Side-chain changes in a minibinder against an McjB domain protein

The target was the microcin J25-processing protein McjB C-terminal domain-containing protein from Gammaproteobacteria.

Target sequence: MINEEWFSELETVLFVLEGCQVDCDGMTYLVSHLLKQANVEHCCMFGYVTEKSSGDVVTPHCWITLPGDYIVDLRLRMWLGDFDHIPHGVFKSSCTPDIVYEGKGLRDSNLDVDTLDMMSDGRLSHVKVPSLFY

Starting binder sequence: MKYKKYIKFYFDSADDLKEFLYSNDDVADVLEEKAYDLPDISLEEFIDDLVDFLDDNNSFAFLEGKNISLFITADKNGLFRLDIFYEE

Every structure and every effect on binding described here was computed rather than measured.

The first design combined Tyr3Glu and Phe85Tyr, and was predicted to bind more weakly than its parent, the starting binder. In the parent, Tyr3 of the first strand paired its backbone with target Val57 and rested against target Thr59, while Phe85 of the fourth strand lay against target Tyr48, Val57 and Thr59. The variant could not be placed reliably. Added polarity may have suited this patch poorly, but neither change could be blamed alone.

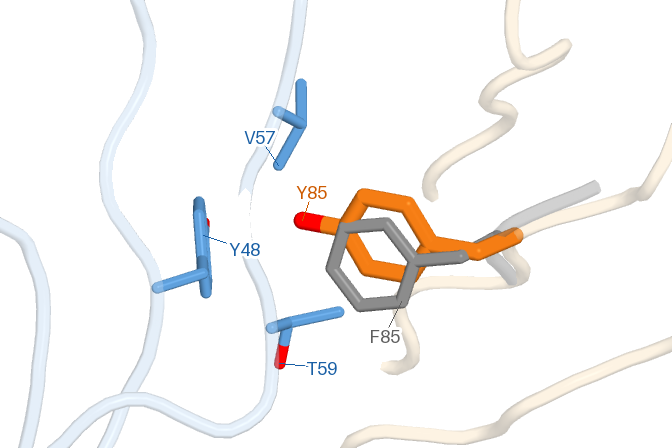
Phe85Tyr overlaid on the parent's pose, with the old side chain gray, the new one orange, and target Tyr48, Val57 and Thr59 blue. Only one of the repeated predictions is pictured each time, with dashes for its possible hydrogen bonds; the text goes by what most predictions agree on, which may be fewer bonds.

With Asp75Ala, the binder's modelled grip loosened. Asp75, on the third strand, had only grazed target Lys104, and the alanine variant had no dependable pose. Losing a negative charge near the lysine may have mattered, though so faint a contact explained little.

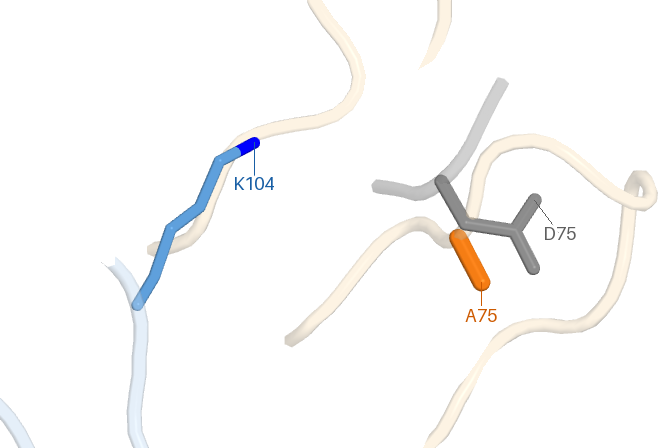
Asp75Ala beside target Lys104.

Phe85Leu was expected to decrease binding, and left the binder's position uncertain. Leucine is hydrophobic but lacks a broad, flat face, so the result suggested that hydrophobicity alone was insufficient against target Tyr48, Val57 and Thr59.

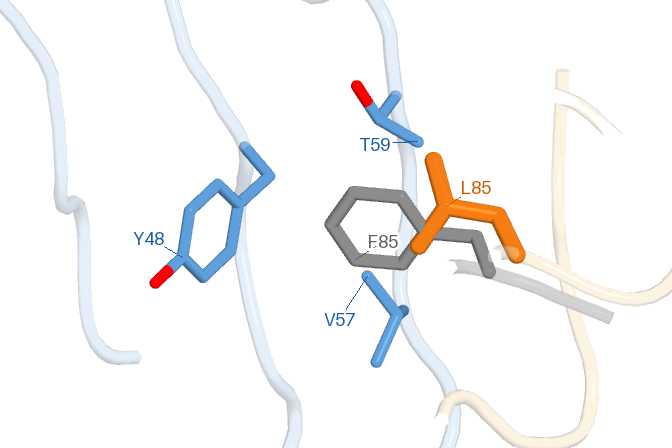
Phe85Leu with target Tyr48, Val57 and Thr59.

The design bearing Tyr3Phe and Phe85Trp was computed to be a weaker binder than the parent. Both positions remained aromatic, yet no convincing complex emerged. The larger indole may have crowded the surface around target Thr59, which both original rings touched, or the binder may have missed the hydroxyl of Tyr3.

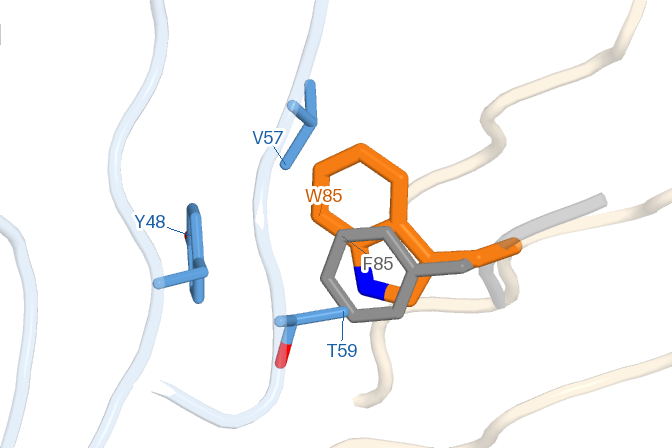
Phe85Trp overlaid on the parent's pose, near target Tyr48, Val57 and Thr59.

Met1Ser neither tightened nor loosened the predicted grip, and the parent was kept. At the tip of the first strand, serine made the same main-chain hydrogen bond to target Thr59 as methionine had. Such a bond uses no side-chain atoms, which probably explained the tolerance.

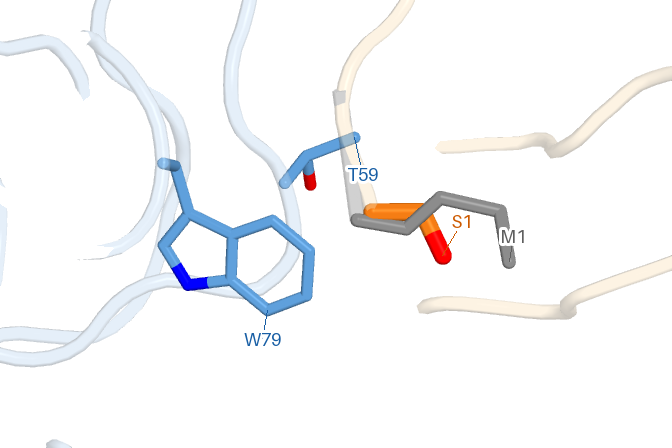
Met1Ser with target Thr59 and Trp79.

After Phe71Val, binding was expected to fall. Phe71, on the binder's third strand, had stretched across target Phe46, Gly47 and Tyr48, whereas the variant found no well-defined pose. Glycine leaves the backbone open to a neighbouring side chain, and valine was perhaps too short to cover it.

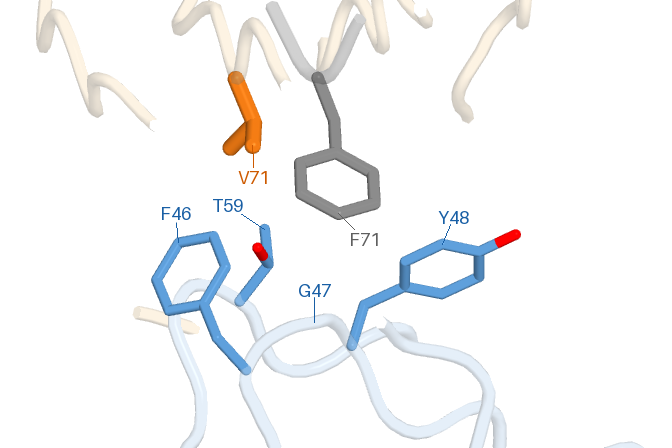
Phe71Val facing target Phe46, Gly47, Tyr48 and Thr59.

Arg81His together with Phe85Asp gave a weaker predicted binder. Arg81, on the fourth strand, had formed a hydrogen bond to target Tyr48 and a salt bridge to target Glu102. The new contacts could not be established. Putting a carboxylate in the largely nonpolar site of Phe85 was a plausible cost, although the two changes were not separated.

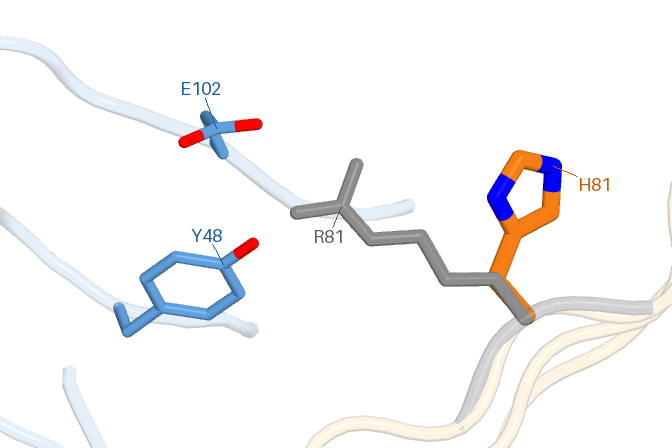
Arg81His overlaid on the parent's pose, near target Tyr48 and Glu102.

With Met1Trp and Lys2Asn, the computed hold on the target slackened, and the pose became doubtful. The parent's Lys2 had lain against target Asp56 in a salt bridge, which neutral asparagine cannot form. That loss, or a bulky indole beside the backbone pairing with target Thr59, could have been responsible.

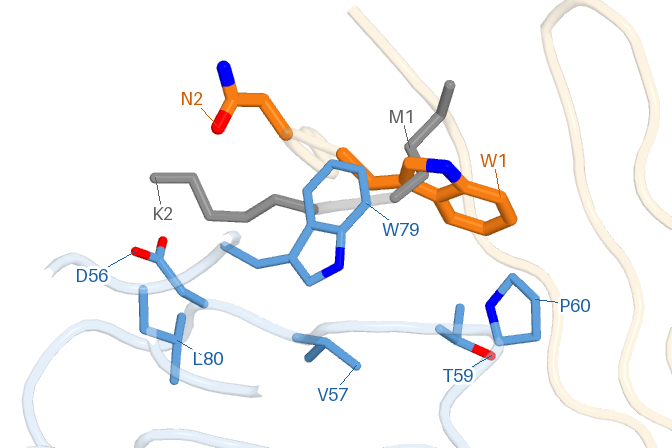
Met1Trp and Lys2Asn overlaid on the parent's pose, near target Asp56, Thr59 and Trp79.

Phe62Ile was expected to reduce binding. On the binder's second strand, Phe62 had nestled against target Phe46, Thr59 and Pro60; the variant gave no trustworthy arrangement. Aromatic rings pack well against both proline and other rings, and a branched aliphatic chain probably imitated this poorly.

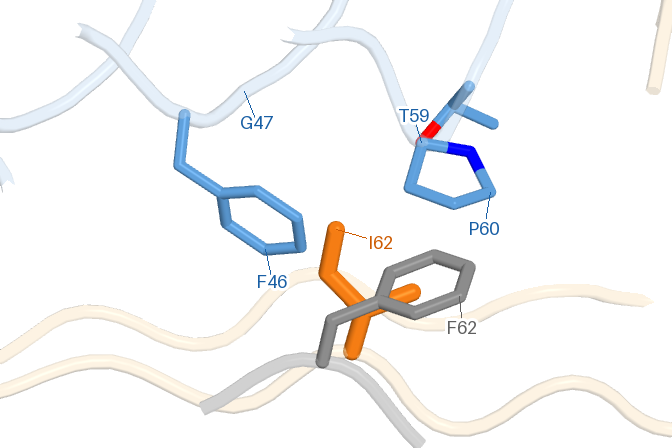
Phe62Ile with target Phe46, Thr59 and Pro60.

Phe62Trp was predicted to bind about as well as the parent, and was not adopted. The indole retained the contacts with target Phe46, Thr59 and Pro60. Set beside the isoleucine result, this suggested a site that preferred an aromatic face but gained nothing from a larger one.

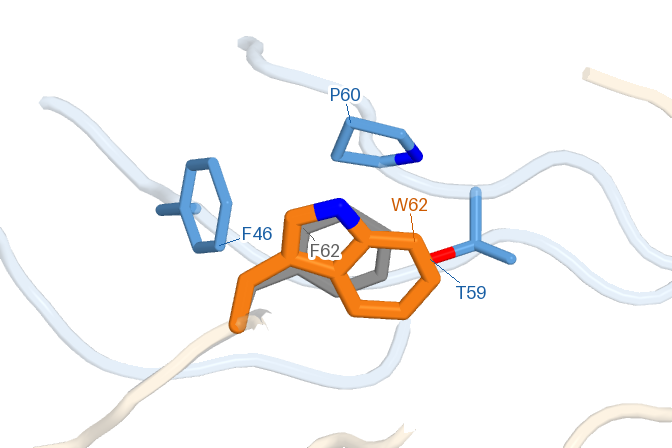
Phe62Trp with target Phe46, Thr59 and Pro60.

The modelled grip was about unchanged by Phe71Ile, so the parent again stayed. Isoleucine, one carbon larger than valine, may have covered more of target Phe46, Gly47 and Tyr48. Its pose was unreliable, however, so it was unclear whether the old packing survived.

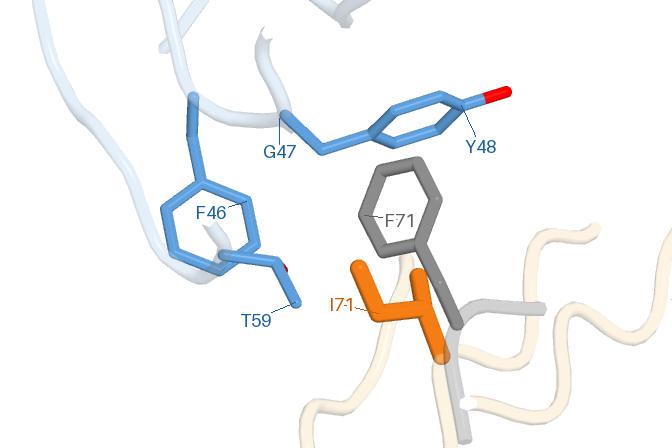
Phe71Ile facing target Phe46, Gly47, Tyr48 and Thr59.

With Phe71Asn, expected binding decreased, and no clear binding mode remained. A small polar amide was presumably a poor substitute for a ring against target Phe46 and Tyr48, since it offers little nonpolar surface and is costly to strip of water.

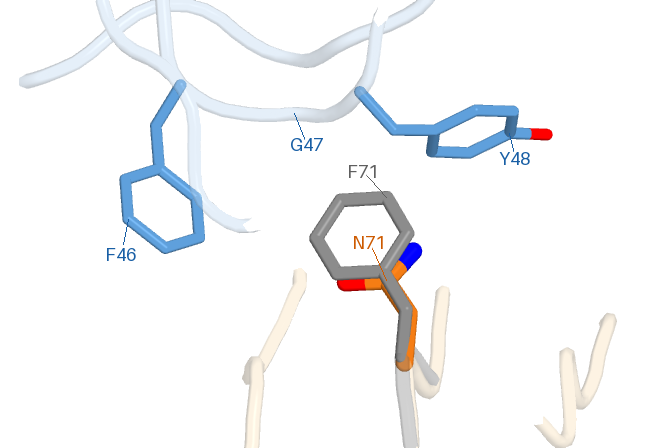
Phe71Asn overlaid on the parent's pose, near target Phe46, Gly47 and Tyr48.

The pairing of Lys2His and Asp83Phe was computed to bind less well than the parent. It removed both the charge that met target Asp56 and the fourth-strand carboxylate that lay against target Tyr48 and hydrogen-bonded to it. Either loss might have mattered, and the variant's placement was too uncertain to show any replacement contacts.

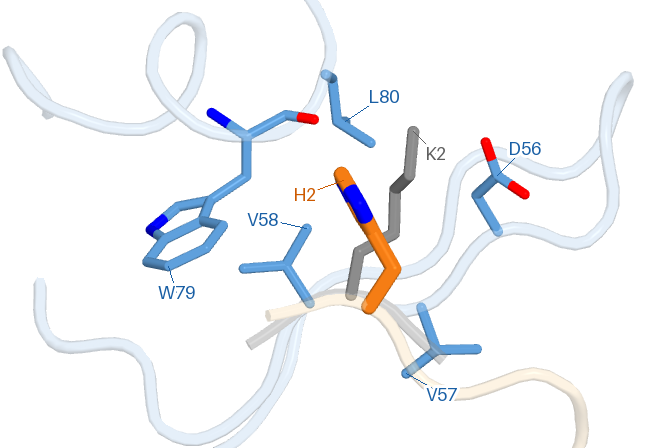
Lys2His overlaid on the parent's pose, near target Asp56 and Trp79.

Phe60Tyr combined with Arg81Gly tightened the predicted grip greatly, and this design became the parent. Phe60, on the second strand, had touched target Phe46, Lys104 and Leu106. Tyrosine kept the first two contacts and engaged target Arg107 through packing and hydrogen bonds, including one to its backbone. Gly81 gave up the arginine's bonds to target Tyr48 and Glu102 and made no lasting contact, but binder Lys8 now hydrogen-bonded to target Tyr48, and binder Ser59 to target Arg107. The gain may have come from securing the Arg107 loop, from making room for Lys8, or from both.

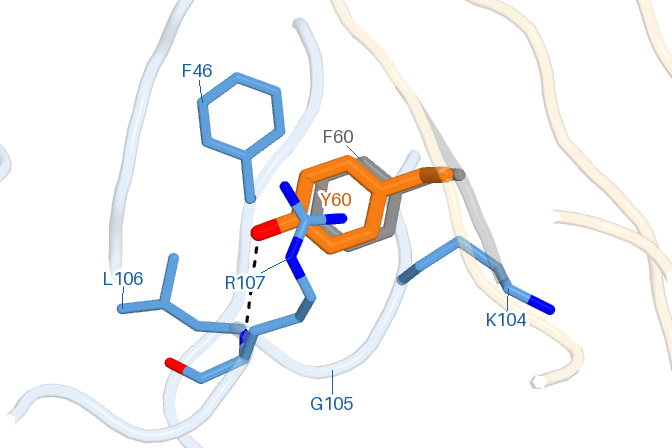
Phe60Tyr with target Phe46, Lys104, Leu106 and Arg107.

On this new parent, Phe71Tyr was expected to leave binding level, and it was not retained. The ring still covered target Phe46, Gly47 and Tyr48, and added a hydrogen bond to the Phe46 backbone. Binder Lys4 also gained contact with target Asp56, and the backbone of binder Asn58 bonded to target Lys104. The new bonds perhaps only repaid the cost of displacing water.

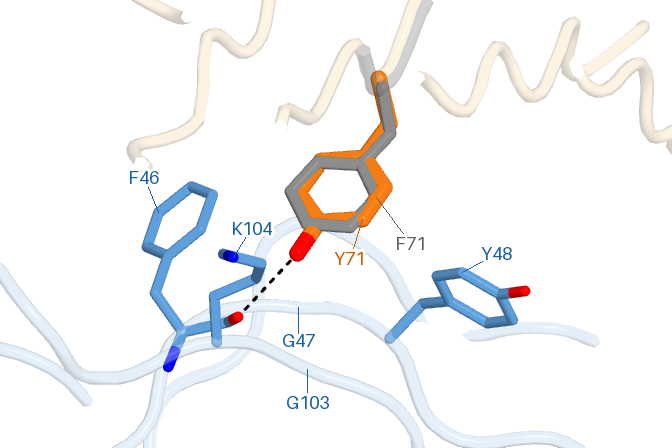
Phe71Tyr with target Phe46, Gly47, Tyr48 and Lys104.

Lys2Val produced a stronger predicted binder and was carried forward. Valine lost the salt bridge to target Asp56 but still rested against that residue, and it also reached target Trp79. Nonpolar contact with the indole, along with valine's preference for strands, probably outweighed the ion pair. The charge was thus dispensable here, although asparagine and histidine had fared poorly in the earlier paired changes.

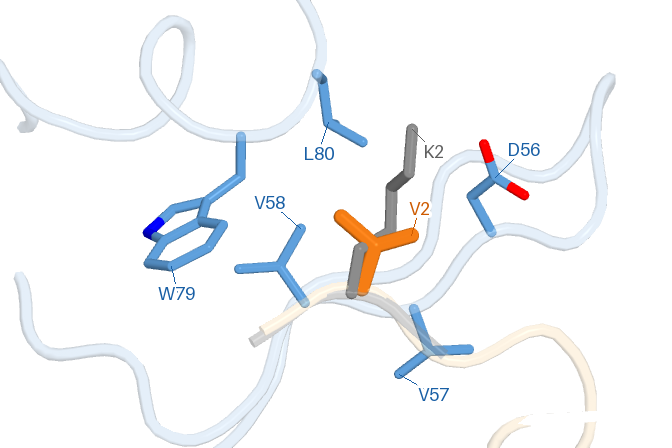
Lys2Val with target Asp56, Val58 and Trp79.

Under Ser59Asp the computed grip loosened. This binder loop residue exchanged its hydrogen bond to target Arg107 for a salt bridge, while binder Lys4 gained packing against target Asp56. The contacts alone did not account for the decline. Possibly a carboxylate was harder to accommodate than a small neutral hydroxyl next to binder Tyr60.

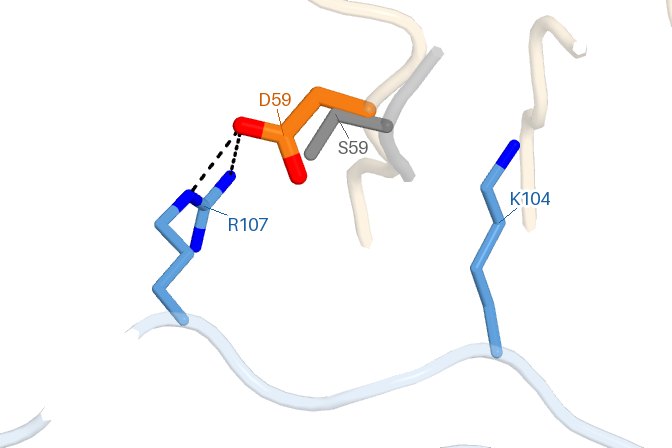
Ser59Asp with target Lys104 and Arg107.

Tyr6Leu was expected to increase binding greatly, and it joined the parent. This first-strand position lay against target Tyr48 and Val57 both before and after the change, so no new partner explained the gain. Leucine may simply have fitted that surface more closely than the longer, rigid phenol.

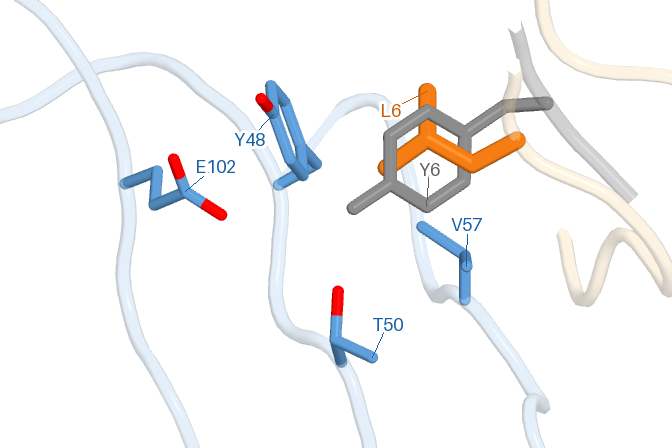
Tyr6Leu with target Tyr48, Thr50, Val57 and Glu102.

The design with Met1His and Lys4Leu was predicted to be a far weaker binder than the parent. His1 lost the main-chain hydrogen bond to target Thr59 and only brushed that residue, Val58 and Trp79. Leu4 lost the salt bridge to target Asp56 and scarcely reached it or Gly55. The first strand thus appeared to lose its hold at both positions, though each one's share was unknown.

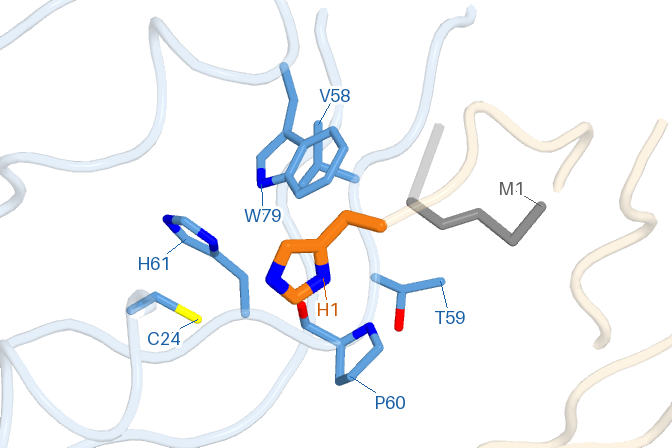
Met1His with target Val58, Thr59 and Trp79.

The best design overall carried Lys2Val, Tyr6Leu, Phe60Tyr and Arg81Gly. It was predicted to bind far better than the starting binder, with a confidently modelled interface.

Final binder sequence: MVYKKLIKFYFDSADDLKEFLYSNDDVADVLEEKAYDLPDISLEEFIDDLVDFLDDNNSYAFLEGKNISLFITADKNGLFGLDIFYEE

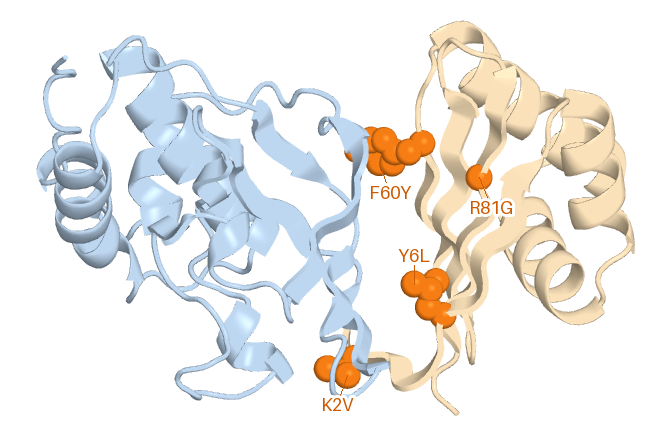
The final complex, with the target pale blue, the binder pale orange, and side chains that differ from the start as orange spheres.

The predictions favored a binder whose first strand paired with the target backbone, position 1 with Thr59 and position 3 with Val57. Serine served as well as methionine at position 1. Along that strand they favored compact hydrophobic side chains, valine at position 2 against target Trp79 and leucine at position 6 against target Tyr48 and Val57. In the best design, binder Lys4 and Lys8 formed salt bridges to target Asp56 and Glu102, respectively.

Across the target surface from Phe46 to Tyr48 and from Val57 to Pro60, the predictions favored an aromatic ring at binder position 62, a large hydrophobic or aromatic residue at 71, and phenylalanine at 85, with Asp83 bonded to target Tyr48. Near target Lys104 and Arg107, they favored serine at binder position 59, aspartate at 75 and tyrosine at 60, the last tested only alongside glycine at 81. Binder Thr73 and Ala74, never varied, also held target Lys104. The changes to avoid, as modelled, were small side chains at 71, loss of the ring at 62 or 85, a carboxylate at 59, and those that loosened the first strand. An added hydrogen bond or salt bridge did not by itself ensure stronger predicted binding.